# Fitting a minibinder to an Okeania polysaccharide biosynthesis protein

The target is a polysaccharide biosynthesis domain-containing protein from an unclassified Okeania, possibly just one domain of it: MINFGDTIALNKKAQFYYNQGKFKEAIAWCYEVIKGQPNFVEVYEIMGIFLQLNGDINAAVRAYIKATEVLLDNGSVYSNLDRCLFDEYGSQIFQLVNDNPGQMSFQEYAYITNVIGGKVPGNFLIFGVGQDSLLWLGVNRGGKTVFLEDDKDWLNQVKVGCENSIEAYLVEYGTRVYLWKSLLEEYSQGNDCLWMVLPEKVLFTKWDFILVDAPAGYSEEKPGRMKSIYMAAKLAMKSGNTDIFIHDCDREVEDIYSDYFFDKGYLINQVHKLKHYSLKRY

The starting binder is a helical protein of 92 residues: MLRERFEEVRRKAQALLDMDLSDPEVRRRANELAAAVRELERSADDDPEGERVARAVAAKIRRFARLIAQGDLKQARLVLAGALRDVRQYLS

Computed backbone of the complex, before any changes:
Amino acid sequence: MINFGDTIALNKKAQFYYNQGKFKEAIAWCYEVIKGQPNFVEVYEIMGIFLQLNGDINAAVRAYIKATEVLLDNGSVYSNLDRCLFDEYGSQIFQLVNDNPGQMSFQEYAYITNVIGGKVPGNFLIFGVGQDSLLWLGVNRGGKTVFLEDDKDWLNQVKVGCENSIEAYLVEYGTRVYLWKSLLEEYSQGNDCLWMVLPEKVLFTKWDFILVDAPAGYSEEKPGRMKSIYMAAKLAMKSGNTDIFIHDCDREVEDIYSDYFFDKGYLINQVHKLKHYSLKRY
Amino acid sequence: MLRERFEEVRRKAQALLDMDLSDPEVRRRANELAAAVRELERSADDDPEGERVARAVAAKIRRFARLIAQGDLKQARLVLAGALRDVRQYLS
């Protein structure tokens, strides 16, 4: 029904609208394509992008969900699960972004939710506990979600606030950002200087998803993400089929460590400050 | 200094977190904390890192005040604890 040439033509016209900043016109055009070809998955994805750029977030979430629904209907009995996840979480994501300026963007939250939404429930490891922890618990409902946090008082407050329903462990980094060059040099000489003490549960779980959003790394005196990025790579290699999301990759240390330990060839996408790697075992 | 402003916010936030948030005095203390946070923001205008942290703290303290007014004391406590965490992290 839809051929390869139709997709190429669609993408070229989408790029034209994008380059000119004509987002409302692009949305109208997407609706016209849908009228003639309601099963054209790519047009729903493109419409979601332009709705998002135009600031119509709820409609963008619905368009992304519709794209998934059309794709999965070609052979998936589980297509409605992804739609429920996006319908359920779109406004929660919008609220998180509004209430927490300077954290993850809507696009970063939506990207993670979209990537894992077709694969949940699974085993999800998250470096850091934050205001978005309830989002991840909800998205991975029925799965194993584990958090690692280095602030004891904050961790205690979150556990009390969740009535001990959250599985989270206190960890120690023991690093400073200014050490990042010497740590990488020492590692390259064969020293195991980046290894992190983790609970046995974490070491022996096969992780489907890993999010690195901790520890703080915004100044030289902060712990930095050298160990969390390294441990994410080791756990992903051991697991064998893992999606990894590393935030704050606009910072030099996060950018260098992520490309070093995950090999740039496994990079799937970068959305704002978020890098997505997919590791597969032979 | 900017660090002293952060220390003042830390002390006020911790004192408030140690209270029963149903206590009638919480609203008055929340207003005092909000004033300290506004002063923190003004003091951070020439420090990009300090400004970023101060802005995040201010957003959380405004959300805290709304949650207190709405009677959502459980969420209010968590938001206040998060603001305190941001301040401690900057100071450490």

The binder meets the target mainly through its third and fourth helices. Helix 3 runs past the target's D99, P101, Q131 and Y218. Helix 4 lies against W154, Q157 and V158, forms salt bridges with E149, D151 and E163, and ends beside a loop carrying A216 and K222. Throughout, residues numbered up to 92 are the binder's, and higher numbers are the target's.

Every structure and binding outcome here comes from computer prediction, not from experiment. Each design is built on the best one so far, the baseline, and compared with it.

## The W154 helix and the Y218 loop

What happens with A81W, in helix 4?

Result: Predicted affinity decreases sharply, and the starting sequence remains the baseline. A81 nestles against the target's W154 and Q157, whereas with tryptophan the binder can no longer be placed reliably. Alanine's methyl group lets helices approach closely, and there is probably no room for an indole ring.

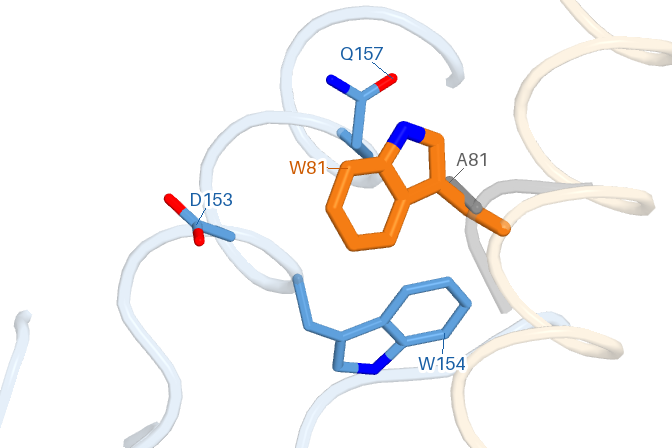
A81W beside the target's D153, W154 and Q157, with the old side chain in gray, the new one in orange and target residues in blue. Throughout, dashed lines are the polar contacts of just the one model drawn; only those that persist from model to model count as bonds in the text.

What does E49D do in helix 3?

Result: It brings a large increase in predicted affinity and becomes the baseline. Both glutamate and aspartate rest against the target's Y218, so the contacts do not explain the gain. One possibility is that the shorter side chain holds the same charge in a more comfortable place.

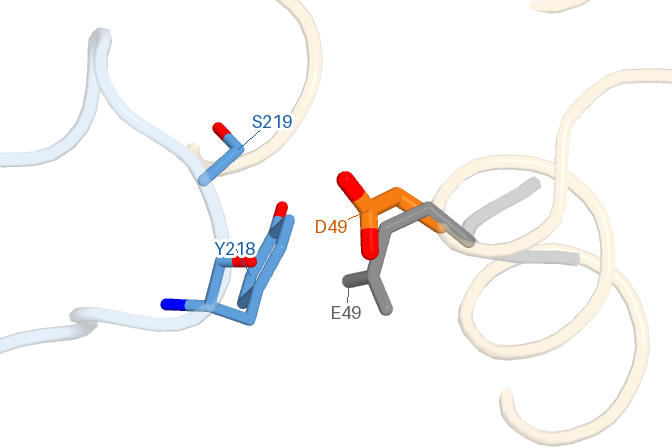
E49D with the target's Y218 and S219.

How does L17Y fare, over in helix 1?

Result: Predicted affinity decreases steeply, so the swap is dropped. L17 only grazes the target's Q157, yet the tyrosine version has no dependable binding position. So light a contact hardly accounts for that, though a bulkier ring might disturb how the binder's helices sit together.

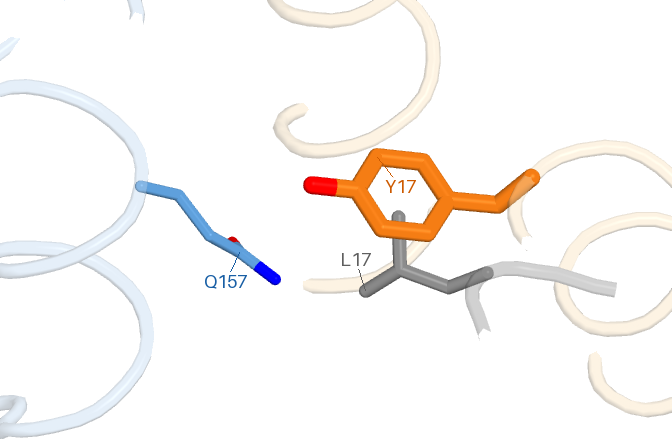
L17Y near the target's Q157.

What about L78Q, back in helix 4?

Result: There is a large decrease in predicted affinity, and L78 stays. Leucine lies against the target's W154 and V158, while glutamine leaves the complex without a convincing arrangement. The two are similar in size, which suggests that this hydrophobic patch is a poor home for a polar amide.

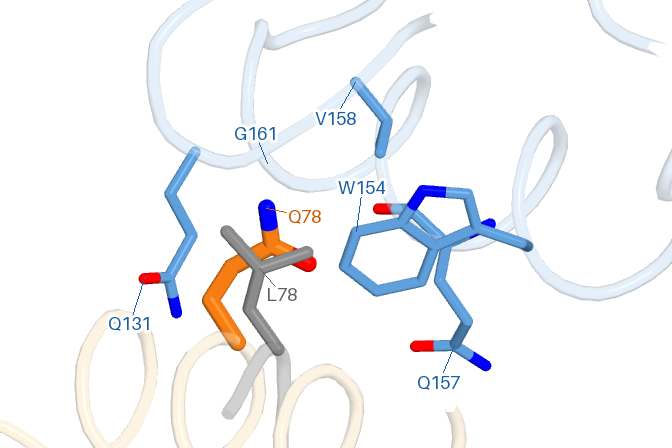
L78Q among the target's Q131, W154, Q157, V158 and G161.

## The P101 loop and the Q157 neighborhood

How does helix 3 respond to R52Y+A56Q?

Result: Predicted affinity increases, and both swaps join E49D in the baseline. R52 merely brushed the target's Y218, but Y52 settles against it and hydrogen bonds to Q103. A56 had no lasting partner, while Q56 reaches both Q103 and the backbone of P101. The pair seems to supply the reach and polar groups these loops can use, although the credit cannot be divided.

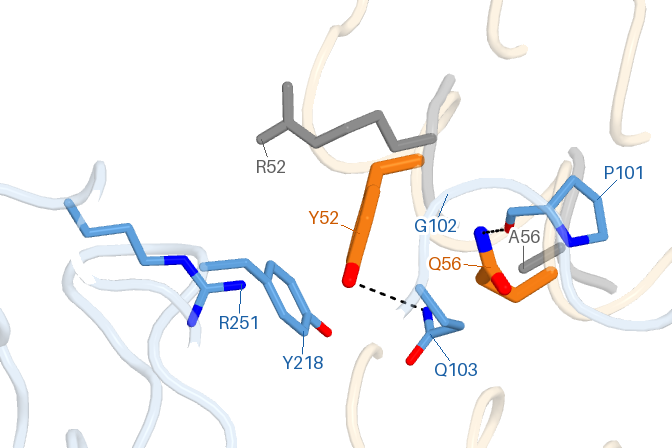
R52Y+A56Q with the target's P101, G102, Q103, Y218 and R251.

What comes of K74V+L78F in helix 4?

Result: The pair decreases predicted affinity and is set aside. Valine gives up K74's salt bridge with the target's E163 and finds no replacement. L78 touches V158 in this baseline, and phenylalanine extends that contact to Q131 and W154. The lost charge pair or an awkward ring could be responsible, since neither swap is tested alone.

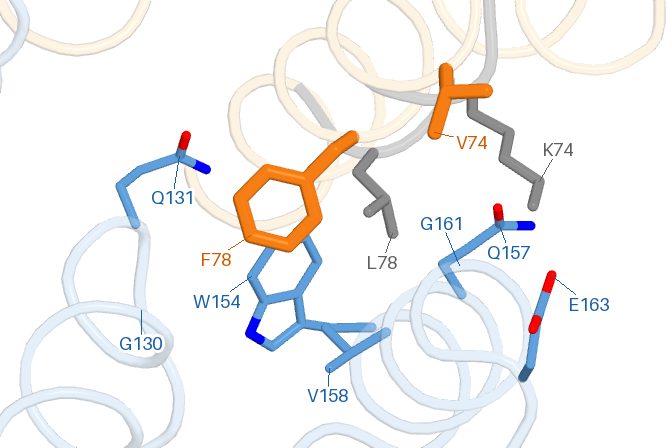
K74V+L78F with the target's Q131, W154, V158, G161 and E163.

What is the effect of L17Q?

Result: Predicted affinity decreases, leaving the baseline unchanged. L17 now sits against the target's Q157, which glutamine only skims. Farther away, the binder's Q89 loses touch with A216. Taken with the tyrosine result, this suggests that both leucine's shape and its nonpolar character matter.

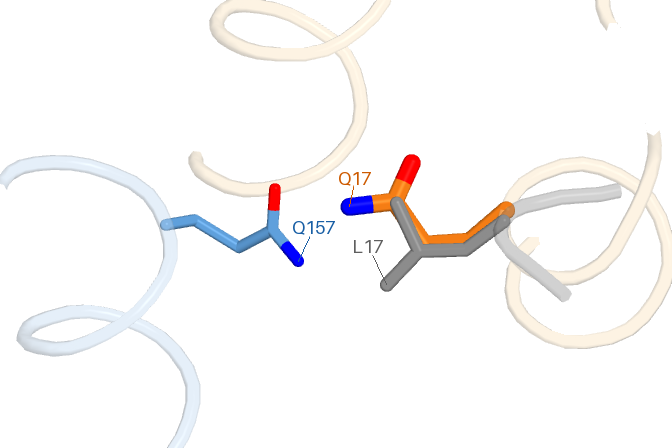
L17Q next to the target's Q157.

## The acidic patches at D150 and D99

Where does Q75K+Q89R, in helix 4, lead?

Result: It leads to a decrease in predicted affinity, and neither swap is kept. Q75's faint contact with the target's Q131 disappears with lysine. R89 preserves glutamine's contact with A216 and its hydrogen bond to K222, which involves the backbone, and adds a salt bridge with D150. The contacts offer no clear cause for the loss, but they show that an extra salt bridge need not improve a design.

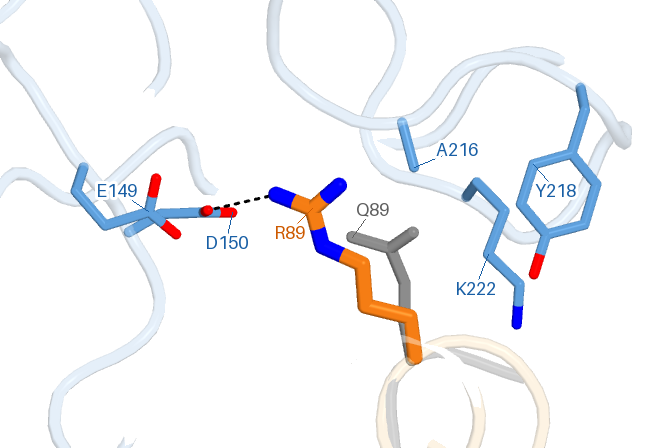
Q89R with the target's E149, D150, A216, Y218 and K222.

How does R63N play out in helix 3?

Result: Predicted affinity decreases, so this swap is discarded. R63 lies against the target's D99 and forms a salt bridge with it. Asparagine still touches D99 but trades the bridge for hydrogen bonds to the backbone of N98 and D99. Elsewhere, L78 picks up Q131, L17 loses Q157, and Q56 loses its hydrogen bond to Q103. A short, neutral side chain probably cannot replace the charge pairing.

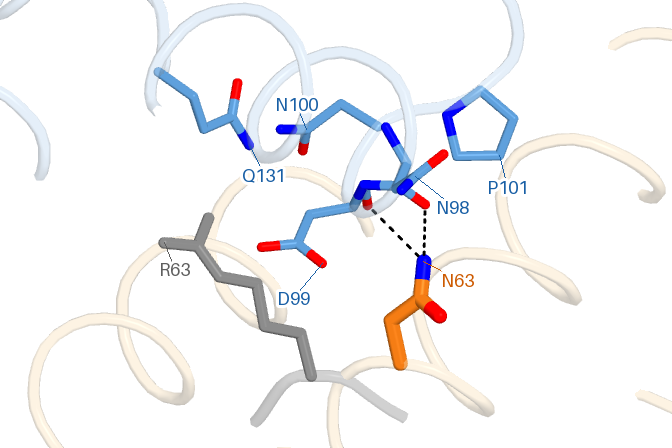
R63N with the target's N98, D99, N100, P101 and Q131.

And R63K, at the same position?

Result: Predicted affinity increases, and K63 enters the baseline. Lysine keeps both the close contact and the salt bridge with the target's D99. Together with the asparagine result, this points to a preference for positive charge. The contacts do not reveal why lysine outdoes arginine.

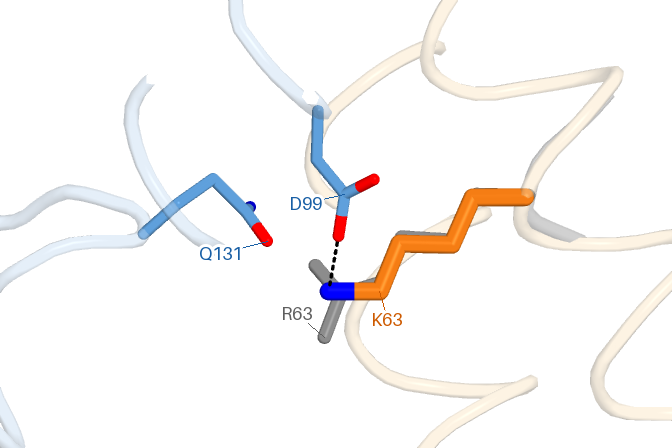
R63K with the target's D99 and Q131.

## Around the rim of the interface

What does R55T+I68L change in helix 3?

Result: Predicted affinity is essentially unchanged, and the baseline stands. Threonine touches the target's P101 just as arginine does, and position 68 has no consistent target partner with either residue. Meanwhile, L78 gains contact with W154 and loses G161. Proline's ring offers a nonpolar surface, so arginine's charge may be dispensable here.

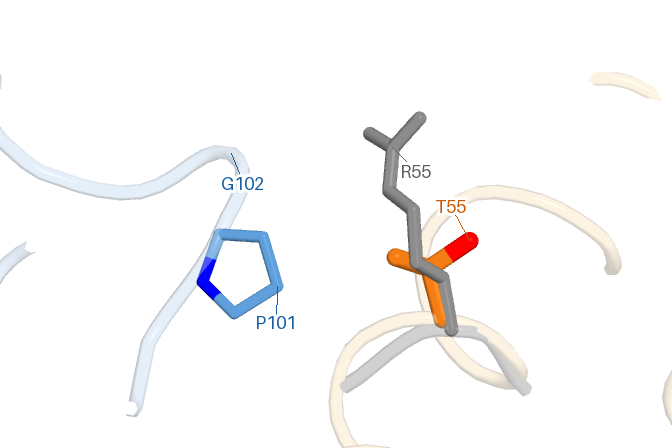
R55T beside the target's P101 and G102.

How does L17Y behave on the present baseline?

Result: Predicted affinity decreases, though less drastically than before, and leucine is retained. This time tyrosine sits against the target's Q157 as leucine does, and L78 again exchanges G161 for W154. These contacts do not explain the decline, but its direction holds on two different backgrounds.

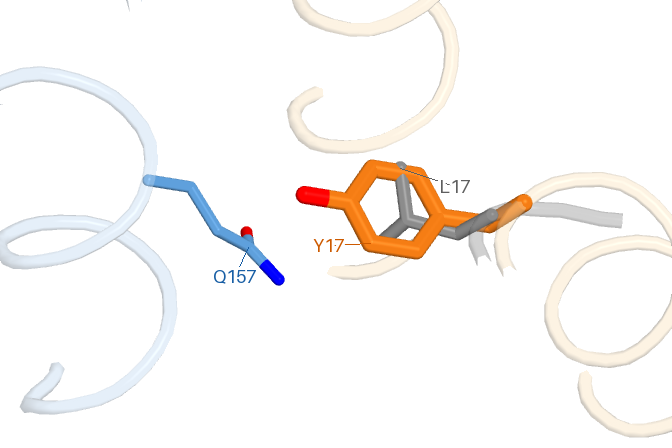
L17Y and the target's Q157.

What follows from Q89V, near the binder's C terminus?

Result: Predicted affinity holds about level, so Q89 stays. Valine leans on the target's Y218 instead of A216, and the hydrogen bond to K222 survives. Glutamine, arginine and valine all keep that bond, as expected when it does not rely on the binder's side chain.

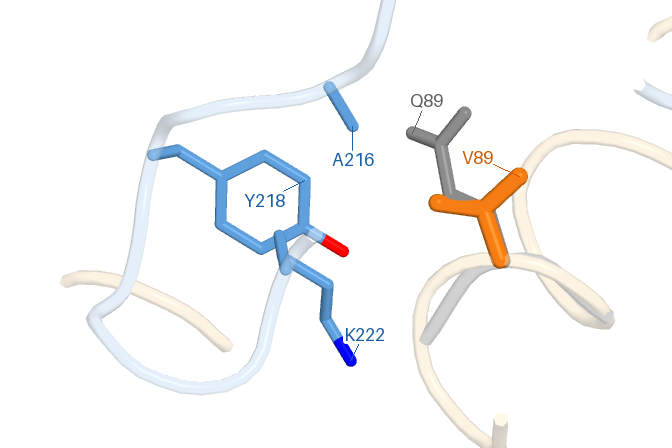
Q89V with the target's A216, Y218 and K222.

What happens when D49E+Q56A restores two starting residues?

Result: Predicted affinity decreases, and the baseline keeps D49 and Q56. Like aspartate, E49 touches the target's Y218, and it adds contact and a hydrogen bond with S219. Alanine, however, loses Q56's hydrogen bonds to Q103 and the P101 backbone, and Y52's bond to Q103 goes too. Q56 may help organize that network, but the return to glutamate could also explain the loss.

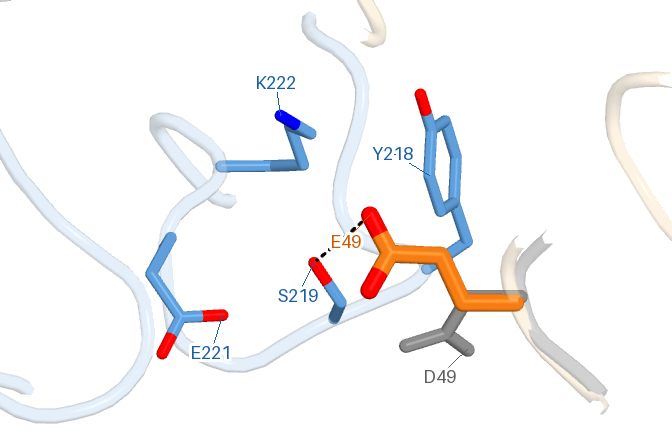
D49E with the target's Y218, S219, E221 and K222.

What does the combination L17Y+S43T give?

Result: It gives a decrease in predicted affinity and is not adopted. Position 17 still meets the target's Q157, and position 43, in helix 2, has no regular target contact before or after. K74 gains a hydrogen bond to the backbone of G161. The contacts leave the loss unexplained, but tyrosine is the likelier cause, given its results alone.

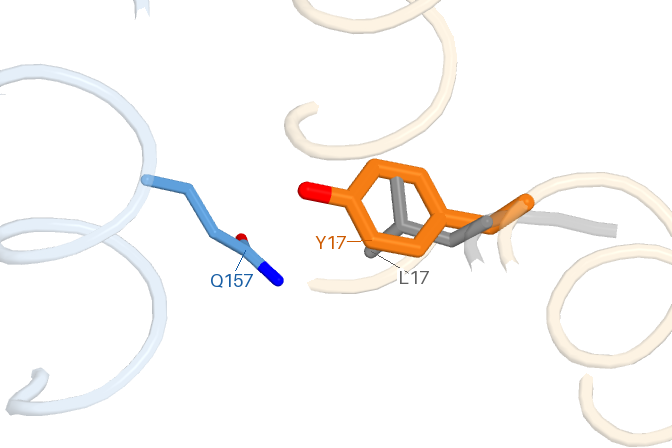
L17Y alongside the target's Q157.

## The assembled interface

The best design overall carries E49D+R52Y+A56Q+R63K, all in helix 3: MLRERFEEVRRKAQALLDMDLSDPEVRRRANELAAAVRELERSADDDPDGEYVARQVAAKIRKFARLIAQGDLKQARLVLAGALRDVRQYLS

Its predicted affinity is far above that of the starting binder, and its interface is modelled with confidence.

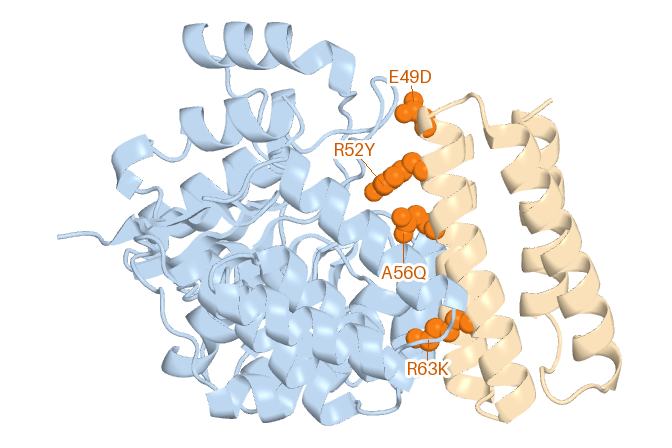
The whole final complex, with the target in pale blue, the binder in pale orange and side chains that differ from the start as orange spheres.

## What this target wants from a binder

Along helix 3, the predictions favor a short acidic side chain at 49 beside the target's Y218, and the Y52 and Q56 pair for hydrogen bonding to the P101–Q103 loop. Position 63 does best with a positive charge facing D99, preferably lysine, alongside the salt bridge from R66.

Along helix 4, they favor a small residue at 81 against W154 and Q157, and leucine at 78 against V158, with L17 reaching Q157 from helix 1. R85 pairs with the target's E149 and D150, R88 pairs with D151, and the binder's tail hydrogen bonds to K222. The two arginines are never varied, so their importance is inferred from contacts alone.

Positions 55, 68 and 89 appear to tolerate some change. The predictions argue against tryptophan at 81, glutamine at 78, asparagine at 63, and tyrosine or glutamine at 17, as well as the pairs K74V+L78F and Q75K+Q89R, despite the new contacts they make.